# Shaping a nanobody against a bacterial DUF2442 protein

A lone cysteine, in a loop just beyond a short strand, marks the binding site on the target, a bacterial DUF2442 domain-containing protein. All structures and outcomes here are computed, not measured, and real binding may differ.

Target sequence: MPSLVAVSALPSYYLQVSYEDGTTGKVNLSHLVGQGVFSAWQDVSFFNQVKVGEFGELTWGQGIDLCPDALYLQLTGKSPEEVFPGSSLNSHA

Starting nanobody, numbered sequentially: QVQLQESGGGLVQAGGSLRLSCAASGSTVIGNMVTWYRQAPGKQREWVATMTSDGRTFYASSVEGRFTLSRDNAKNTVYLQMNSLKPEDTAVYYCNLVVDLVSYWGQGTQVTVSS

Predicted structure:
């Protein structure tokens, strides 16, 4: 799976993302705002603090994370076989 | 609220077996991606295995042939059967459920494999 290399917040609860393979895209998170832990996003300055975490995740801290791999699959429309190592075969060494 | 509970870790001798459980509440495991990661002290978190939303399974090369994912829909639980365990499998194992891009994590379960 390509790694997430950048994330930034855009107006209206969108994120802009970039991956190491050159893939870029936007995601709309407005439908989550105000639900449970995402009530913290009602403070837009907090939402704008999104970053790439230590493990390559999209994170705001406080247990609020998005999965970069799920987002990559959504943005590219690729099948899991194209991106997970089980289909890369022949790593018998 | 989505919550995950891992269980099934413990101390086992090399060559032994353990079955980890990831029980979800507040959302279903069926139709959502479930991933196991592991992290040894002082090391980066390592991808172990993924069950995709349609139930296909994929494994890291280091565990392929030894670990098997399965799902019990009635119990809303994903299992990781770990066979032929090695000392290098020693780690805290974390279950991750992805719902609408959002990652939900359990607290982890310790697996210790002695030689």
């Amino acid at each position: 799976m390509p790694s997430l290399v950048a994330v930034s917040a855009l107006p209206s609860y969108y994120l802009q993302v970039s991956y190491e393979d050159g893939t870029t895209g936007k995601v709309n998170l407005s439908h989550l705002v105000g639900q449970g832990v995402f009530s913290a996003w009602q403070d837009v300055s907090f939402f704008n603090q999104v970053k790439v975490g230590e493990f390559g995740e999209l994170t705001w801290g406080q247990g609020i994370d998005l999965c970069p791999d799920a987002l990559y699959l959504q943005l590219t429309g690729k099948s899991p076989e194209e991106v997970f190592p089980g289909s890369s075969l022949n790593s018998h060494a | 609220q989505v919550q995950l509970q891992e269980s099934g870790g413990g101390l086992v001798q090399a060559g032994g077996s353990l079955r980890l459980s990831c029980a979800a509440s507040g959302s279903t495991v069926i139709g959502n991606m479930v991933t196991w990661y592991r992290q040894a002290p002082g090391k980066q978190r390592e991808w172990v295995a993924t069950m995709t939303s349609d139930g296909r399974t994929f494994y890291a090369s280091s565990v392929e042939g030894r670990f098997t994912l399965s799902r019990d829909n009635a119990k809303n639980t994903v299992y990781l059967q770990m066979n032929s365990l090695k000392p290098e499998d020693t780690a805290v194992y974390y279950c991750n459920l992805v719902v609408d891009l959002v990652s939900y994590w359990g607290q982890g379960t310790q697996v210790t494999v002695s030689s």

The nanobody's CDR3 forms backbone hydrogen bonds with target Cys67 and Asp65, while CDR2 and the framework cover target Pro80 and Phe84. Each design modifies, and is compared with, the running best, initially this nanobody.

Design 1. The pair p.Val102Arg and p.Ser103Pro appears to compromise predicted binding severely. Val102 originally rests against target Phe38 and Leu66, and Ser103 hydrogen-bonds to the target backbone. No reliable complex emerges, perhaps because arginine brings charge to a nonpolar patch and proline lacks a backbone NH.

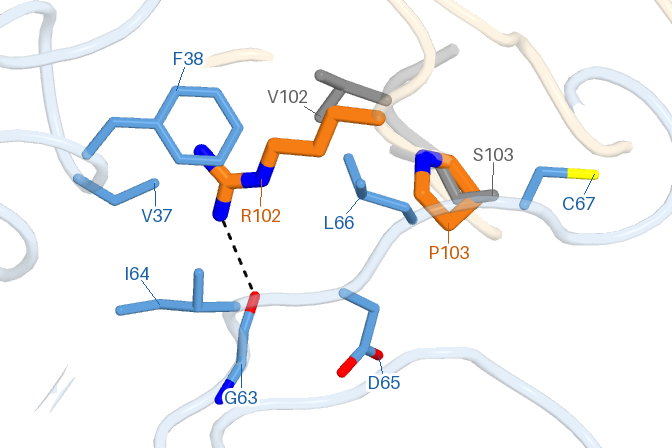
Mutations p.Val102Arg and p.Ser103Pro, with old side chains gray, new ones orange, and target residues including Phe38 and Asp65 blue. In every panel, a dashed line is a polar contact in that particular model; the text follows the consensus of the predictions, so the two can differ.

Design 2. The p.Tyr59Phe, p.Asp100Leu and p.Ser103Arg variant probably binds far worse, as modelled. Leucine cannot reproduce a side-chain hydrogen bond from Asp100 to target His31, while Tyr59 only grazes target Gly86. Without a dependable structure, the cause remains unassigned.

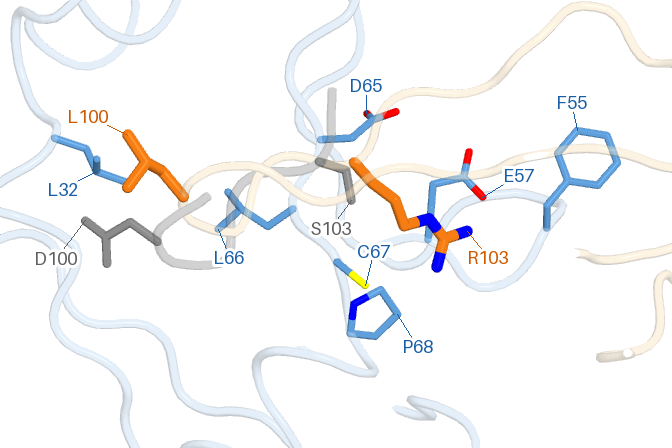
Mutations p.Ser103Arg and p.Asp100Leu with target Leu32, Glu57 and Asp65.

Design 3. When p.Gly55Lys is introduced, predicted affinity is essentially no different. Neither residue at this CDR2 position steadily touches the target, and glycine stays.

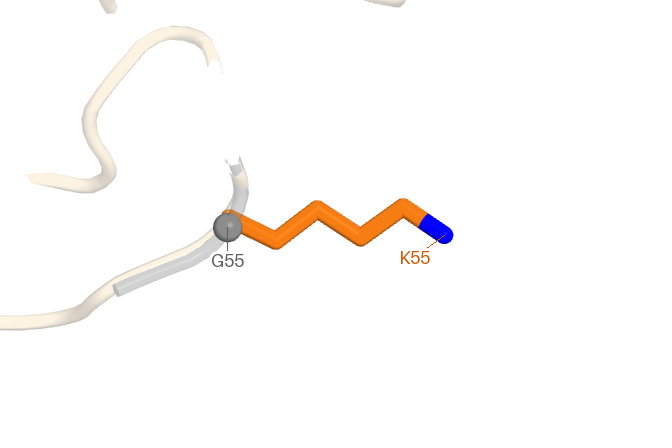
Mutation p.Gly55Lys, with no target residue nearby.

Design 4. For p.Phe58Ile, the direction of predicted binding is steeply downward. The CDR2 ring lies against target Pro80, Glu81 and Phe84. The variant cannot be placed confidently, suggesting that smaller, branched isoleucine cannot replace a broad aromatic face.

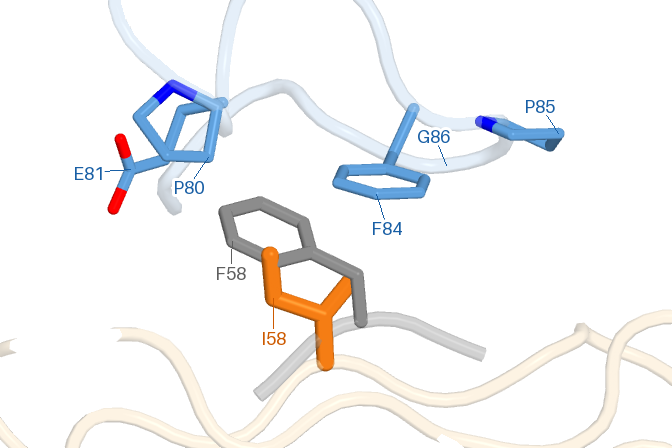
Mutation p.Phe58Ile with target Pro80, Glu81 and Phe84.

Design 5. Together, p.Met33Ile, p.Phe58Thr and p.Ser103Lys appear to weaken modelled binding greatly, leaving the orientation uncertain. Losing the Phe58 ring may suffice, as in design 4, although Met33's contact with target Ala70 and Ser103's hydrogen bonds are also at stake.

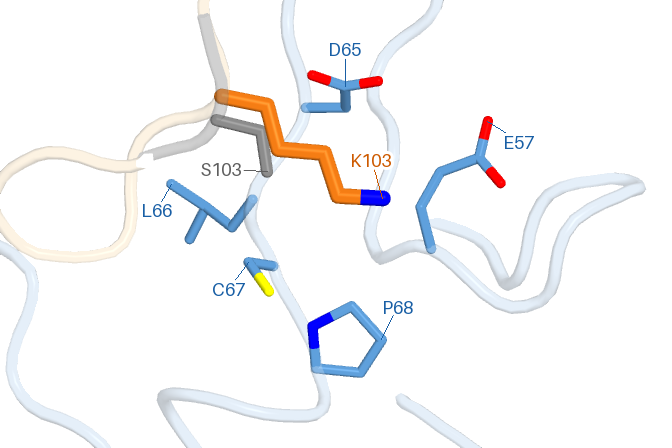
Mutation p.Ser103Lys with target Asp65 and Cys67.

Design 6. The p.Thr52Leu and p.Arg56Gln variant is predicted to bind better and becomes the running best. Leucine keeps threonine's contact with target Pro80, plausibly suiting that nonpolar ring better. Glutamine gives up the salt bridge to target Glu81, and binder Met33 loses contact with target Ala70. Neither mutation can be credited alone.

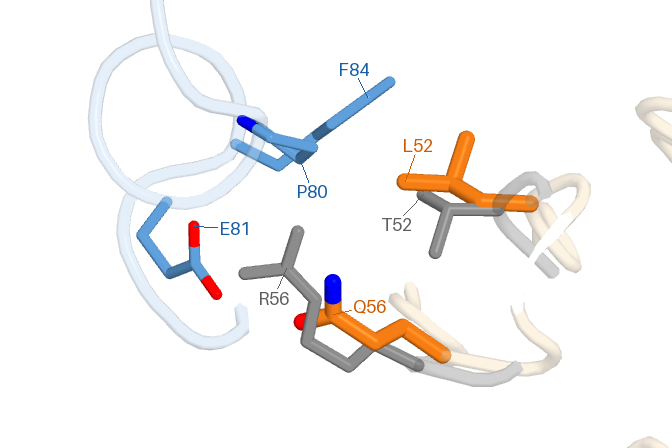
Mutations p.Arg56Gln and p.Thr52Leu with target Pro80, Glu81 and Phe84.

Design 7. With p.Tyr59Val and p.Ser103Ile, the computed complex is weaker. Val59 brushes target Pro85, and Ile103 keeps the backbone bond while lying against target Asp65, Leu66 and Cys67. Binder Trp105 gains a hydrogen bond to target Asp65, and Leu101 leaves target Gln74. These changes, mostly gains, do not explain the decline.

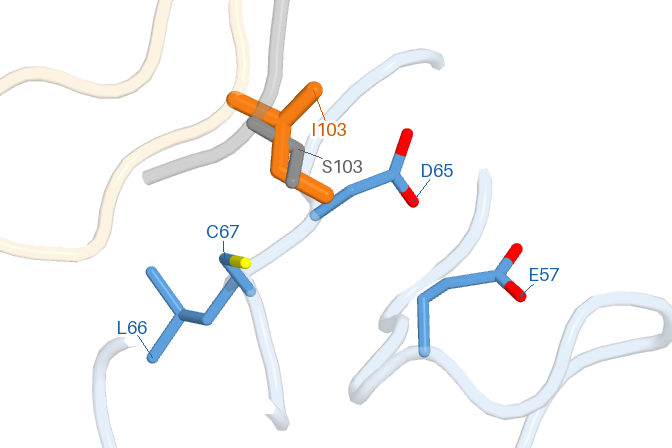
Mutation p.Ser103Ile with target Asp65, Leu66 and Cys67.

Design 8. For p.Leu101Gln with p.Val102Leu, expected binding moves sharply downward. Leu101 normally nestles against target Ala70, Leu71 and Gln74. No trustworthy arrangement emerges; glutamine may be too polar there, or Leu102 too large beside target Phe38 and Leu66.

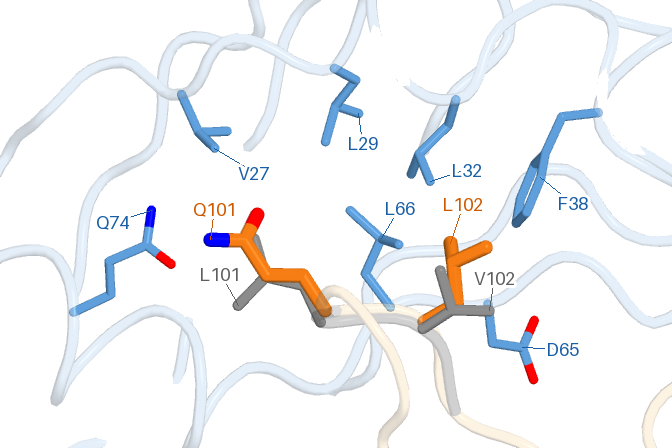
Mutations p.Leu101Gln and p.Val102Leu overlaid on the earlier pose, with target Phe38, Leu66 and Gln74.

Design 9. Combining p.Leu101Met and p.Ser103Lys appears to compromise predicted binding badly. Both positions pair with the target backbone, at Cys67 and Asp65 respectively. Two long, flexible side chains might unsettle this segment, but the complex is too uncertain to tell.

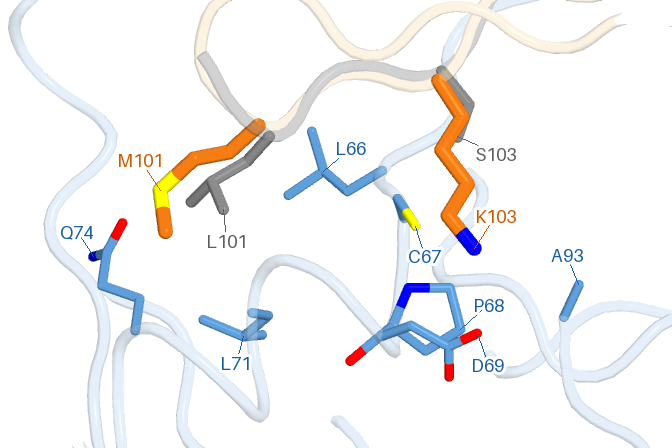
Mutations p.Leu101Met and p.Ser103Lys overlaid on the earlier pose, with target Cys67 and Leu71.

Design 10. The p.Val98Phe and p.Ser103Thr variant probably binds much worse, by prediction, and has no reliable placement. Val98 touches target Cys67, where a ring may not fit. Threonine also adds a branch beside the backbone bond to target Asp65.

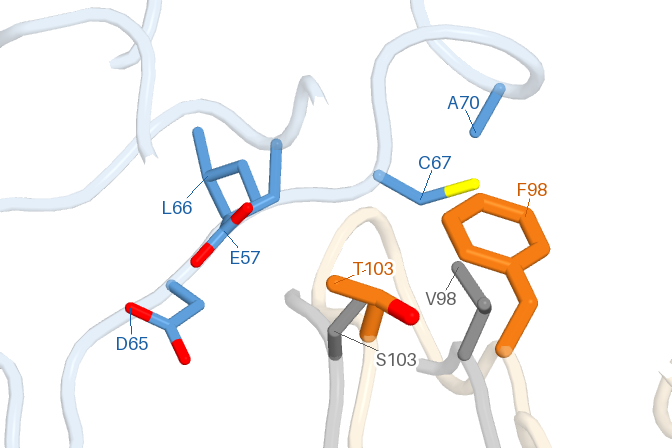
Mutations p.Ser103Thr and p.Val98Phe with target Asp65, Cys67 and Ala70.

Design 11. When p.Phe58Val and p.Tyr59Thr are introduced, the modelled complex is far weaker and poorly defined. Tyr59 has no steady contact to lose, so removing the Phe58 ring from target Pro80 and Phe84 is the likelier cause.

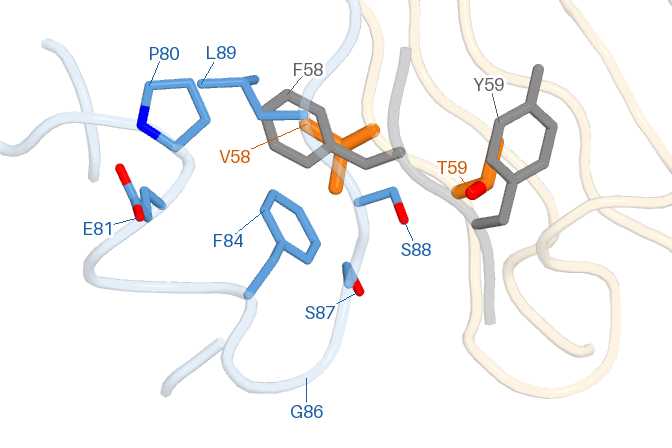
Mutations p.Phe58Val and p.Tyr59Thr with target Pro80, Phe84 and Gly86.

Design 12. For p.Ser103Met, the direction of predicted binding is steeply upward. Methionine keeps the backbone bond to target Asp65 and adds packing along target Asp65, Leu66 and Cys67, although binder Leu101 leaves target Gln74. Isoleucine makes similar contacts in design 7, so methionine's unbranched shape may matter, though p.Tyr59Val clouds that comparison. The mutation is carried forward.

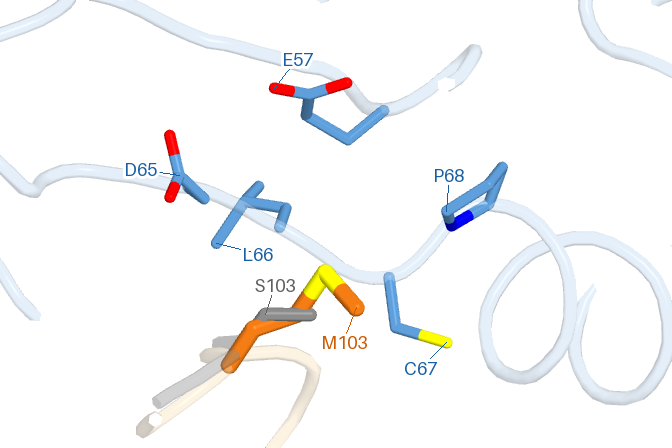
Mutation p.Ser103Met with target Asp65, Leu66 and Cys67.

Design 13. Mutation p.Met103Asn appears to reduce computed binding drastically. No convincing complex is found. In this background, short, polar asparagine may be unable to replace methionine's packing along the target strand.

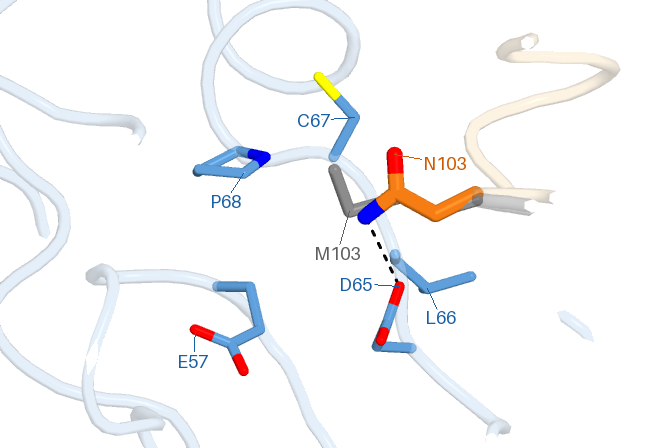
Mutation p.Met103Asn with target Asp65, Leu66 and Cys67.

Design 14. The p.Val99Ile variant is expected to bind about equally. Although it lies in CDR3, neither side chain consistently reaches the target, and valine stays.

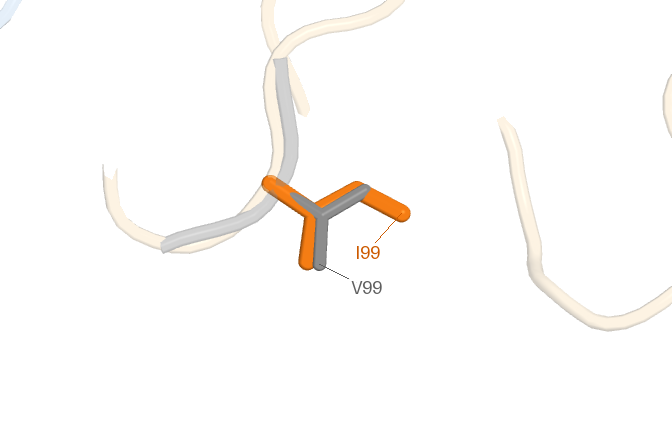
Mutation p.Val99Ile, with no target residue nearby.

Design 15. With p.Gly55Lys, p.Thr57Ile and p.Val99Ile, the predicted complex is tighter, and all three join the running best. None of these positions has a steady target contact before or after, so contacts offer no explanation. Only p.Thr57Ile is untested alone, but the gain could require the combination.

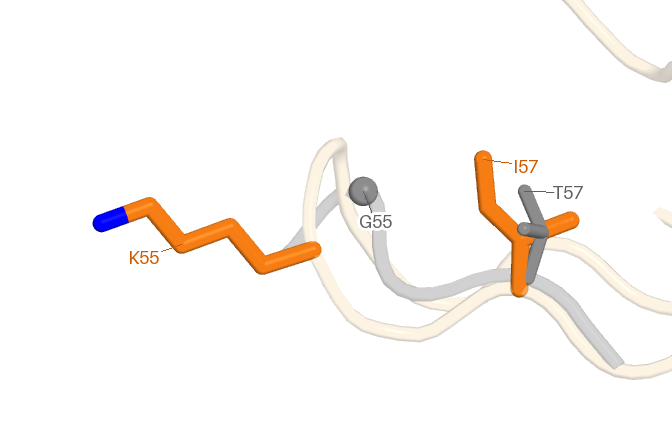
Mutations p.Gly55Lys and p.Thr57Ile, with the old binder overlaid on the new pose and no target residue nearby.

Design 16. For p.Leu101Ile, predicted binding stays roughly level. Isoleucine preserves the backbone bond to target Cys67 and contacts with target Ala70 and Leu71. It also reaches target Leu66, while binder Asp100 loses its hydrogen bond to target His31. These changes may cancel, and leucine stays.

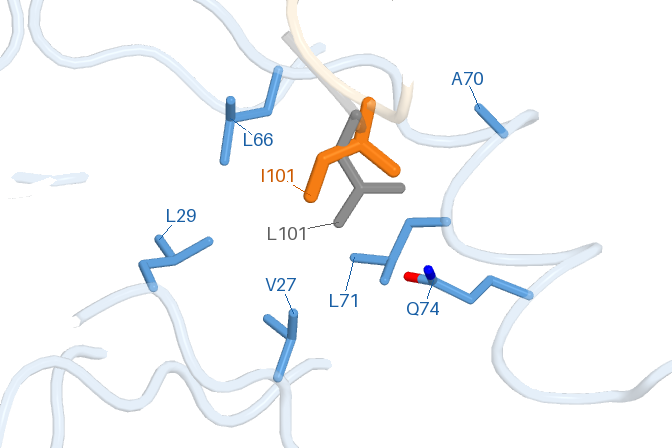
Mutation p.Leu101Ile with target Leu66, Ala70 and Leu71.

Design 17. Together, p.Phe58Leu, p.Leu101Asn and p.Tyr104Arg appear to compromise modelled binding severely, leaving no dependable structure. Tyr104 has no steady partner, so suspicion falls on losing the ring against target Phe84 and placing a polar residue beside target Ala70 and Leu71.

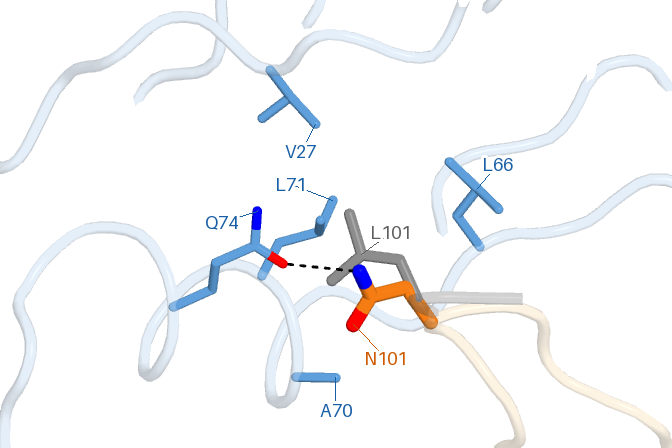
Mutation p.Leu101Asn with target Ala70, Leu71 and Gln74.

Design 18. The p.Tyr104His variant probably binds about equally, as computed. Neither ring steadily engages the target from this end of CDR3, and the running best stands.

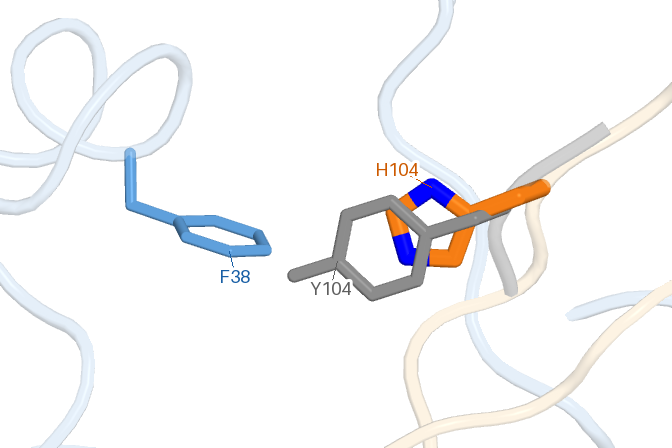
Mutation p.Tyr104His with target Phe38.

Design 19. When p.Met103Asn is introduced into the present running best, predicted affinity is little different. Asparagine retains the backbone bond and packing, adding hydrogen bonds to target Asp65 and the backbone of target Leu66. Binder Leu52 also reaches target Phe84, and Leu101 regains target Gln74. The contrast with design 13 suggests that design 15's mutations make this position more tolerant. Methionine stays.

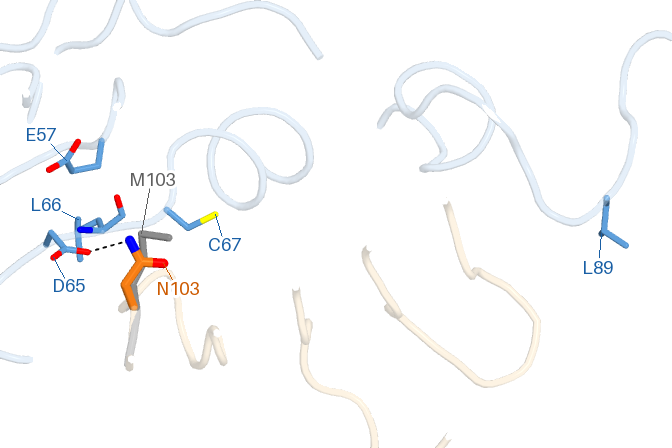
Mutation p.Met103Asn with target Asp65, Leu66 and Leu89.

Design 15 is the overall best, predicted to bind far better than the start. It carries p.Thr52Leu, p.Gly55Lys, p.Arg56Gln, p.Thr57Ile, p.Val99Ile and p.Ser103Met.

Final sequence: QVQLQESGGGLVQAGGSLRLSCAASGSTVIGNMVTWYRQAPGKQREWVATMLSDKQIFYASSVEGRFTLSRDNAKNTVYLQMNSLKPEDTAVYYCNLVIDLVMYWGQGTQVTVSS

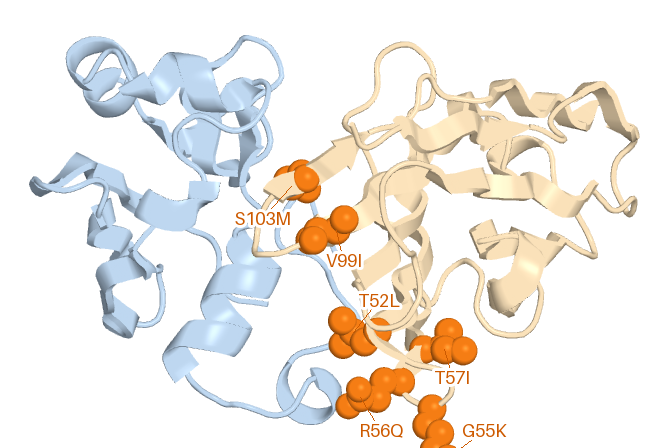
The final complex, with the target pale blue, the binder pale orange and changed side chains as orange spheres.

The predictions favor a binder that holds two patches. At the first, binder positions 101 and 103 pair with the backbone of target Cys67 and Asp65. Leucine or isoleucine suits 101, and methionine suits 103, with asparagine matching it only in the final background. Binder Val98 and Val102 supply compact nonpolar contacts, and Asp100 hydrogen-bonds to target His31.

At the second patch, around target Pro80 and Phe84, the predictions favor aromatic Phe58 on the binder, supported by Trp47 and Thr50. They also favor Leu52 together with Gln56, which finally hydrogen-bonds to target Glu81; a salt bridge there seems unnecessary.

The clearest change to avoid is removing the ring at binder position 58. Polar residues at 101, larger ones at 98 or 102, and proline, positive charge or beta-branching at 103 also look unfavorable, although each is tested only alongside other mutations.